The binder covered a patch of strands and loops on Protein yippee-like, from Eumetazoa. One stretch of this surface offered valine, methionine and leucine side chains next to an arginine, with a tryptophan on a nearby strand. Another loop offered threonine, glycine and alanine, small residues that leave the backbone accessible.

Target sequence: MVVRGYSATVSWELWTSRSPLIGPRMGRIFLEHIGGARLFSCASCDTVLTNRNELISTRFTGATGRAFLFNKVVNLNYSEVQDRVMLTGRHMVRDVSCKNCDTKLGWIYEFATEESQRYKEGRVILERALVTESDGIEEHMGN

Starting minibinder, 91 residues: MIDWKYYLKLSKELLEAVKKSDYENASLLLAKINEADPEFRDAVRIEQDEDEDYVTLYLDDGGKIRISKEKAIKQAKNLIEYAEEKIKKEQ

In silico complex, binder last:
Amino acid sequence: MVVRGYSATVSWELWTSRSPLIGPRMGRIFLEHIGGARLFSCASCDTVLTNRNELISTRFTGATGRAFLFNKVVNLNYSEVQDRVMLTGRHMVRDVSCKNCDTKLGWIYEFATEESQRYKEGRVILERALVTESDGIEEHMGN
Amino acid sequence: MIDWKYYLKLSKELLEAVKKSDYENASLLLAKINEADPEFRDAVRIEQDEDEDYVTLYLDDGGKIRISKEKAIKQAKNLIEYAEEKIKKEQ
């Protein structure tokens, strides 16, 4: 058995696992490919969710601590809408969870009543503790 | 689990502090509200603007916005309604 680019010790490994994370499978889960370098994935199941180019802000806070705001995230399930009223106005949000493993990951902002908050609309919060960032070829971005 | 009765109490105190322009106390109350609901943190401090009819809200994300005192009062009343709605849903 020849396994390119791998330690090869595993070889029945014809399962070697090429793209088992993406594509149609038995069952009904279809995962999207977002591309890019410096990927963010679900910490529980490694499903790719987004990339560094989509990151807007690292200064948010969620239930597990620090949270990141992203412009576009894929492979999510969405809860029903919830009202959220804050001193900055009313927001409508949905919880988001991993499409593959159903772990809750954060929320999406669907609507904000105040102009100062509308930049969040359509954008997704992922909690830092619930995702992992992969290193890419260009991980050392200019400092 | 959020203690909505406590949240309501804090929101009523916040409304009164803002009405009195007691922004030091209003900011202490905001800190307590944010501890009671840590997932959706928002304004962390409120300060008097140079124009006494306005205030500046300092936000958890590092930003700040300037709103009228009338708007701040309305938003504090909205927090009260919000907490009251949540309490009813728990019954």

All structures and binding outcomes here were predicted computationally, and none was measured in an experiment.

At the start, binder Leu30, Ala43, Leu57 and Gln75 surrounded target Leu87. A binder loop supplied Asp37, which formed a salt bridge with target Arg84, and Phe40, which lay against target Arg84, Val93 and Trp107. All mutations below were in the binder.

## Candidate 1: L14Y, P38T

L14Y with P38T was predicted to be tolerated, with no clear gain, so the starting design stayed. Binder Tyr14 rested on target Leu87, which leucine had only grazed, and binder Thr38 made a backbone hydrogen bond with target Ala63. Lost packing on target Val93 and Trp107 may have offset these gains.

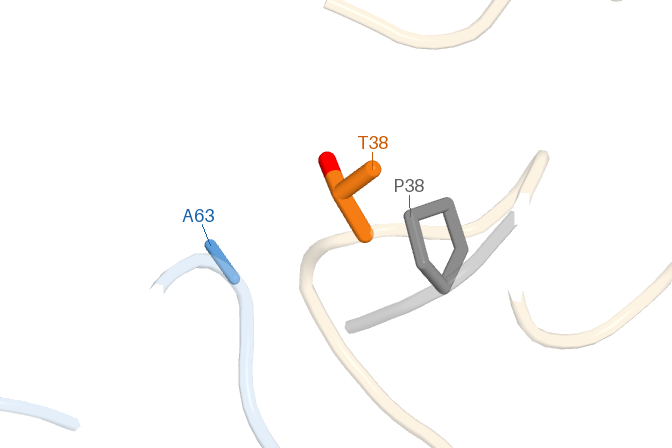
P38T beside target Ala63, with the old side chain gray, the new one orange and the target blue. Dashes in these pictures mark polar contacts in a single prediction; a bond that most other predictions lack is treated as absent in the text.

## Candidate 2: L30R, A43L

With L30R and A43L, predicted affinity was lower than for the starting design, and both were dropped. The original side chains had touched target Leu87, but the mutant could not be placed reliably. A charge beside that leucine, extra bulk, or both may have spoiled the fit.

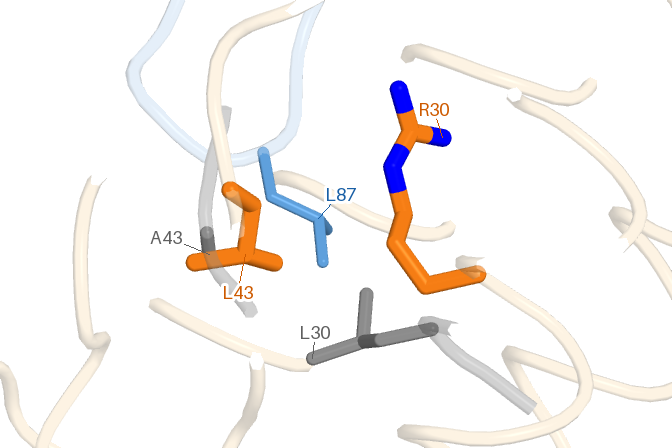
A43L and L30R with target Leu87.

## Candidate 3: E39Q, R41K, Y82W

E39Q, R41K and Y82W together were predicted to be advantageous, making this the best design so far. Binder Glu39 had formed a salt bridge with target Lys104 but sat near the acidic target residues Asp95 and Glu127. Neutral Gln39 lay against target Ala63 and Trp107, plausibly relieving repulsion. Binder Lys41 still touched target Thr61, while Trp82 kept the packing on target Arg84 and Val85 without tyrosine's hydrogen bond. No single mutation could be credited.

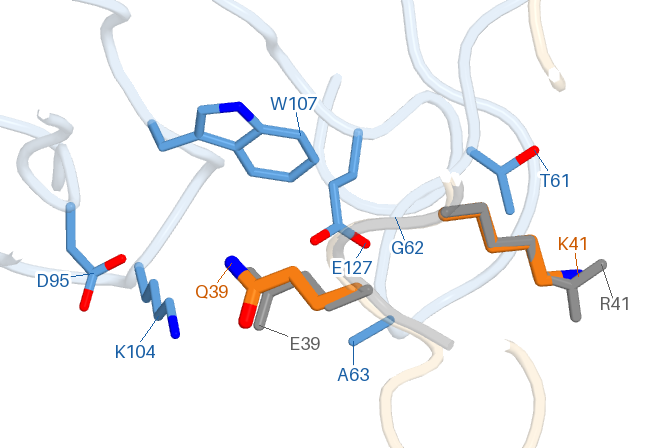
E39Q and R41K with target Thr61, Ala63, Asp95, Lys104, Trp107 and Glu127.

## Candidate 4: G62W, W82L

After G62W and W82L, computed binding went down sharply from the best design so far, and no dependable complex emerged. Leucine may have covered target Arg84 and Val85 less well than a flat ring. Alternatively, tryptophan may not have fitted in place of binder Gly62, a strand residue that had skimmed target Arg59.

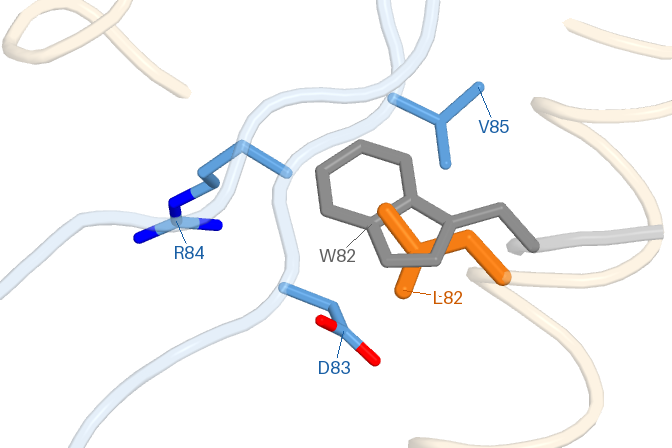
W82L with target Asp83, Arg84 and Val85.

## Candidate 5: I2M, L59F, Q75N

The combination of I2M, L59F and Q75N was predicted to be damaging and was not kept. Binder Met2 remained peripheral, Asn75 hydrogen-bonded to the backbone of target Leu87, and binder Phe59 pressed against target Thr88. Meanwhile binder Asp42 lost its hydrogen bonds and packing with that threonine, suggesting that the new contacts displaced more useful ones.

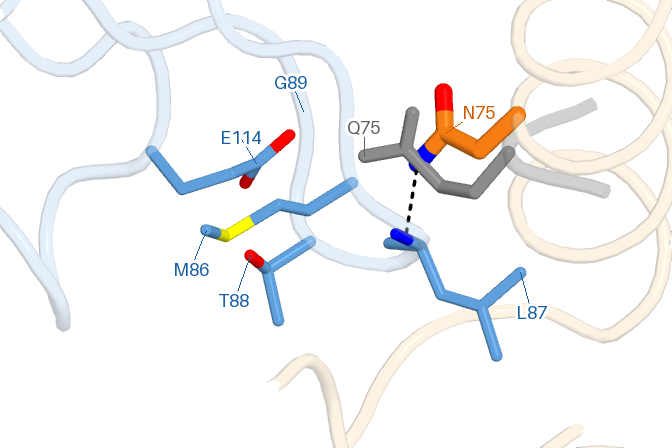
Q75N with target Met86, Leu87, Thr88, Gly89 and Glu114.

## Candidate 6: Q39D, D42E, W82F

Q39D, D42E and W82F gave much lower predicted affinity. The binder's position was uncertain, so explanations were tentative. Binder Asp39 restored a negative charge near an acidic patch, the longer Glu42 may have disrupted hydrogen bonds to target Leu87 and Thr88, and binder Phe82 offered a smaller ring to target Arg84 and Val85.

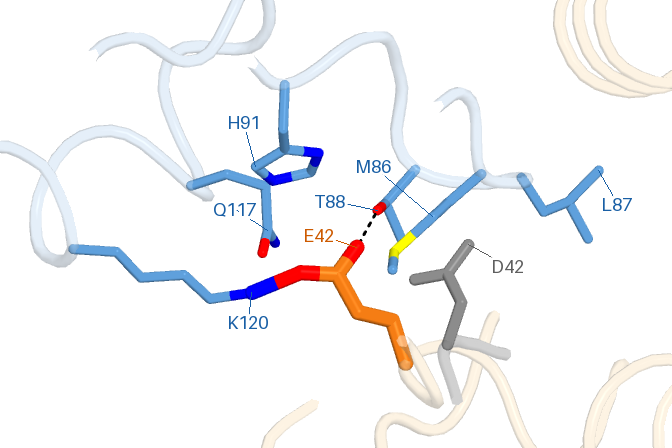
D42E with target Met86, Leu87, Thr88, His91, Gln117 and Lys120.

## Candidate 7: L57S, A72V

L57S and A72V were predicted to be severely damaging. From the binder's second strand, Leu57 had packed against target Leu87, whereas serine made no lasting contact. Binder Val72, like the alanine before it, only brushed that residue. Lost hydrophobic packing at position 57 seemed the likelier cause.

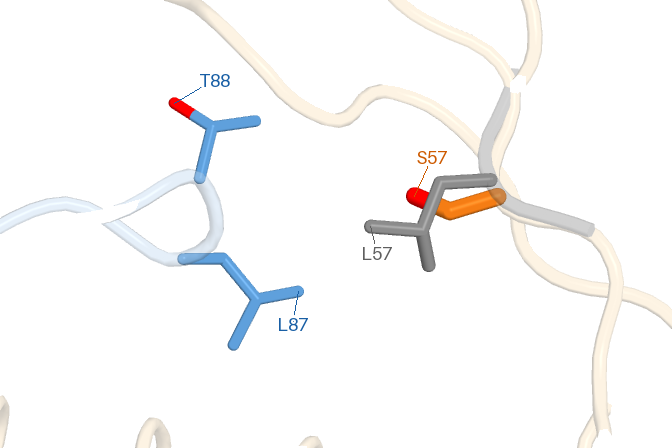
L57S with target Leu87 and Thr88.

## Candidate 8: L57V, Q75D, A76S

With L57V, Q75D and A76S, computed binding went down steeply. The binder's shorter Val57 scarcely reached target Leu87, Asp75 put a charge against it, and Ser76 remained at its margin. The target leucine probably fared poorly in these looser, more polar surroundings.

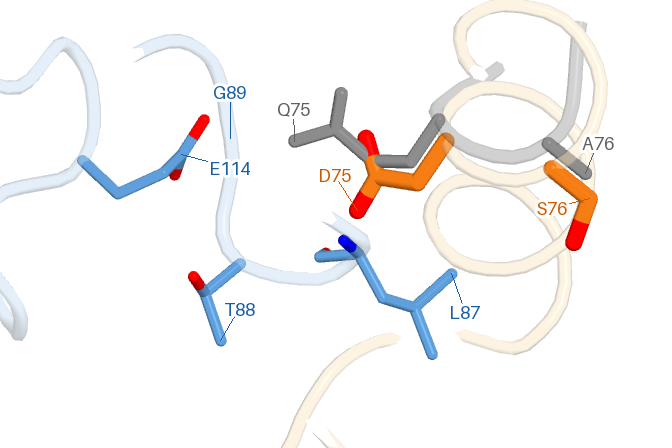
Q75D and A76S with target Leu87, Thr88, Gly89 and Glu114.

## Candidate 9: L14A, Q39N, F40W

L14A, Q39N and F40W lowered predicted affinity. Binder Trp40 kept phenylalanine's partners and also reached target His91 and Tyr109. However, binder Ala14 lost touch with target Leu87, and binder Asn39 only grazed target Ala63 and Trp107. Elsewhere, binder Asp42 lost its hydrogen bond to the target Leu87 backbone, and binder Glu85 approached the like-charged target Asp83. These costs may have outweighed any benefit from the larger ring.

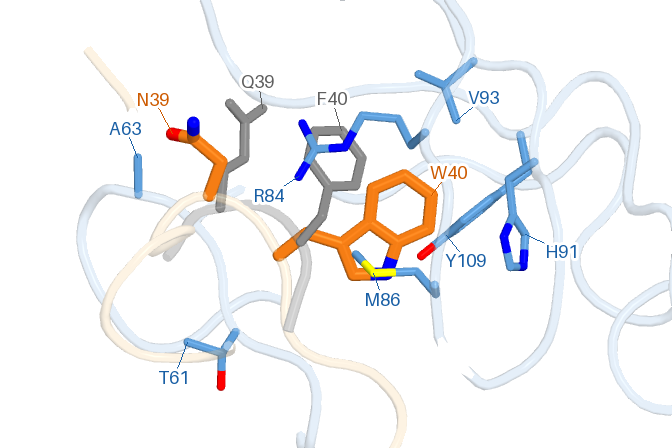
F40W and Q39N with target Thr61, Ala63, Arg84, Met86, His91, Val93 and Tyr109.

## Candidate 10: A31S

A31S was predicted to be tolerated, leaving computed binding about level. Neither side chain at this site in the binder's second helix engaged the target consistently. Candidate 3 remained the best design so far.

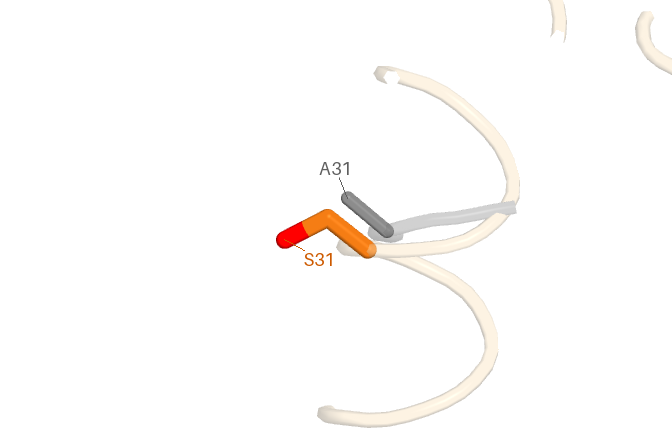
A31S, with no target residue near enough to draw.

## Candidate 11: D42Q

D42Q alone raised predicted affinity and was carried forward. Binder Asp42 had hydrogen-bonded to target Thr88 and the Leu87 backbone. Glutamine bonded to the backbone of target Val85 and Leu87 while still lying against Met86. An amide can both donate and accept hydrogen bonds, which probably suited this exposed backbone. Nearby packing shifted too, with binder Leu14 closing on target Leu87 as binder Ala43 eased away.

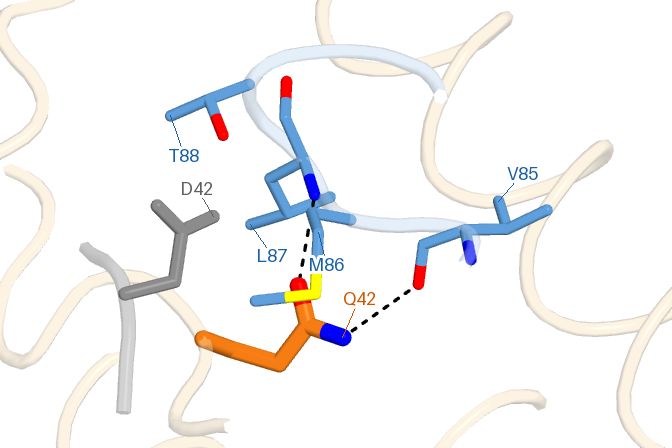
D42Q with target Val85, Met86, Leu87 and Thr88.

## Candidate 12: L30W, Q42I, D60N

L30W, Q42I and D60N were predicted to be strongly damaging relative to candidate 11, and the binding arrangement was unresolved. Isoleucine could not supply the side-chain hydrogen bonds of binder Gln42, and tryptophan may have crowded target Leu87. The effect of D60N, beside target Thr61, could not be separated here.

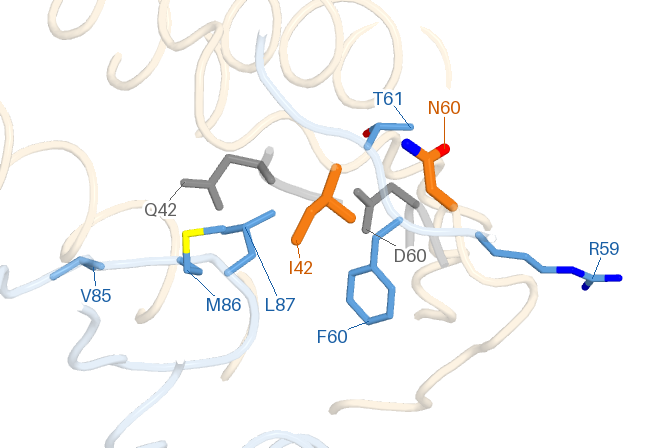
Q42I and D60N laid onto the earlier design's pose, with target Arg59, Phe60, Thr61, Val85, Met86 and Leu87.

## Candidate 13: D60N

With D60N by itself, computed binding went up, giving a new best design so far. Binder Asn60 retained aspartate's hydrogen bonds to the side chain and backbone of target Thr61 and added packing there. Binder Pro38 and Lys41 also gained hydrogen bonds to the target backbone at Ala63 and Gly62, respectively. The neutral amide apparently helped this region settle closer. The result pointed to L30W, Q42I or both as the problem in candidate 12.

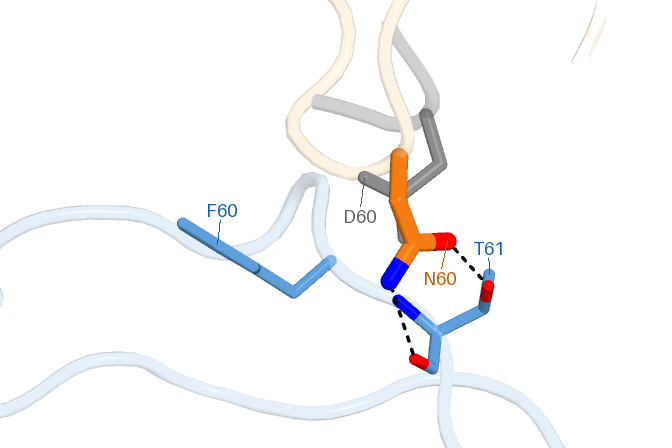
D60N with target Phe60 and Thr61.

## Candidate 14: P38A, Q42N, A43Y

For P38A, Q42N and A43Y, predicted affinity was far lower, with no trustworthy placement of the binder. Asparagine may have been too short to bridge the backbone of target Val85 and Leu87. Removing proline could also have loosened the binder loop beside target Ala63, and tyrosine may have lacked room near target Leu87.

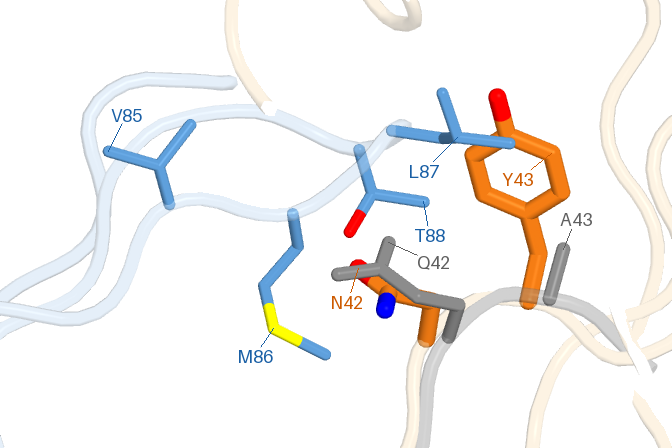
Q42N and A43Y laid onto the earlier design's pose, with target Val85, Met86, Leu87 and Thr88.

## Candidate 15: N60A

The single mutation N60A was predicted to be highly damaging, so asparagine stayed. Alanine lost the hydrogen bonds to target Thr61 and hardly touched it. The bonds from binder Pro38 and Lys41 to the same target loop also vanished, suggesting that Asn60 supported contacts beyond its own.

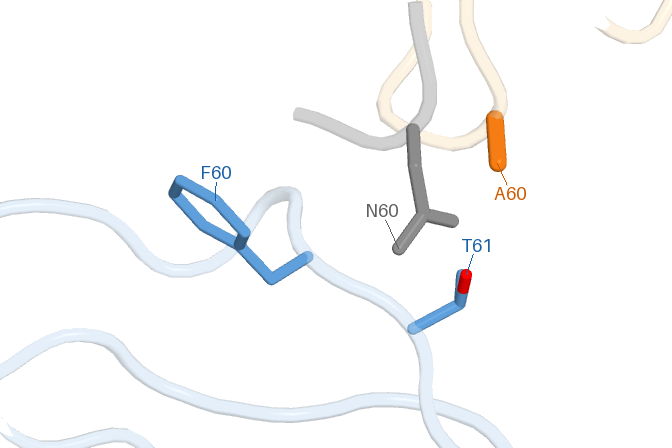
N60A with target Phe60 and Thr61.

## Candidate 16: Q48E, T56W

Q48E with T56W gave higher predicted affinity than candidate 13, and both were kept. These binder strand positions made no persistent contact with the target before or after, so the contacts did not explain the gain.

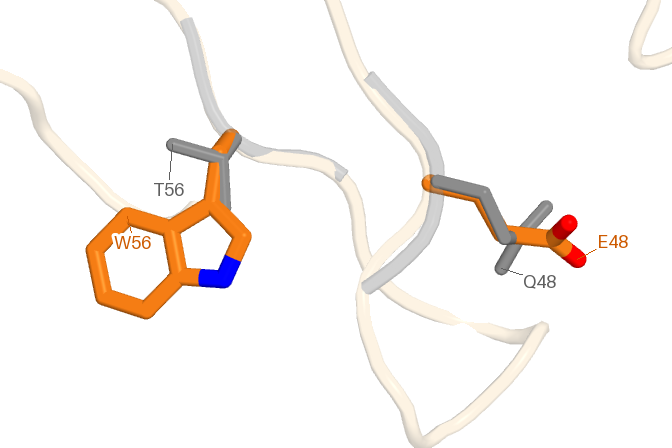
Q48E and T56W, with no target residue near enough to draw.

## The resulting design

Candidate 16 was the overall best, with much higher predicted affinity than the start and a confidently modelled interface. It carried E39Q, R41K, D42Q, Q48E, T56W, D60N and Y82W.

Final sequence: MIDWKYYLKLSKELLEAVKKSDYENASLLLAKINEADPQFKQAVRIEEDEDEDYVWLYLNDGGKIRISKEKAIKQAKNLIEWAEEKIKKEQ

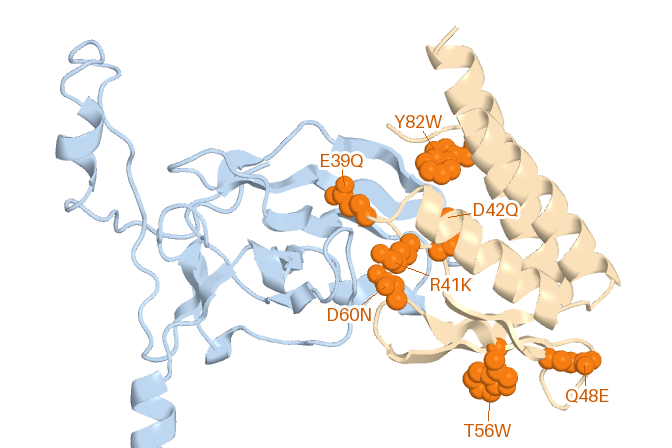
The whole final complex, with the target pale blue, the binder pale orange and side chains that differ from the start as orange spheres.

## What the target wanted

The predictions favored neutral amides facing the target's exposed backbone. Single mutations supported binder Gln42 against target Val85 and Leu87, and binder Asn60 against target Thr61.

Evidence elsewhere came from combined mutations. It favored enclosing target Leu87 with binder leucines at 14, 30 and 57 plus Gln75, placing neutral binder Gln39 near target Asp95 and Trp107, and laying a broad ring such as binder Trp82 over target Arg84 and Val85. The final interface also retained binder Pro38 and Phe40 for packing, with salt bridges from binder Asp37 and Lys71 to target Arg84 and Glu114, respectively.

The predictions disfavored stripping the polar side chain from binder position 60. With less certainty about individual causes, they also disfavored shrinking 57 or 82, adding bulk at 30 or 43, replacing Gln42 with a shorter or nonpolar residue, and placing charge against target Leu87.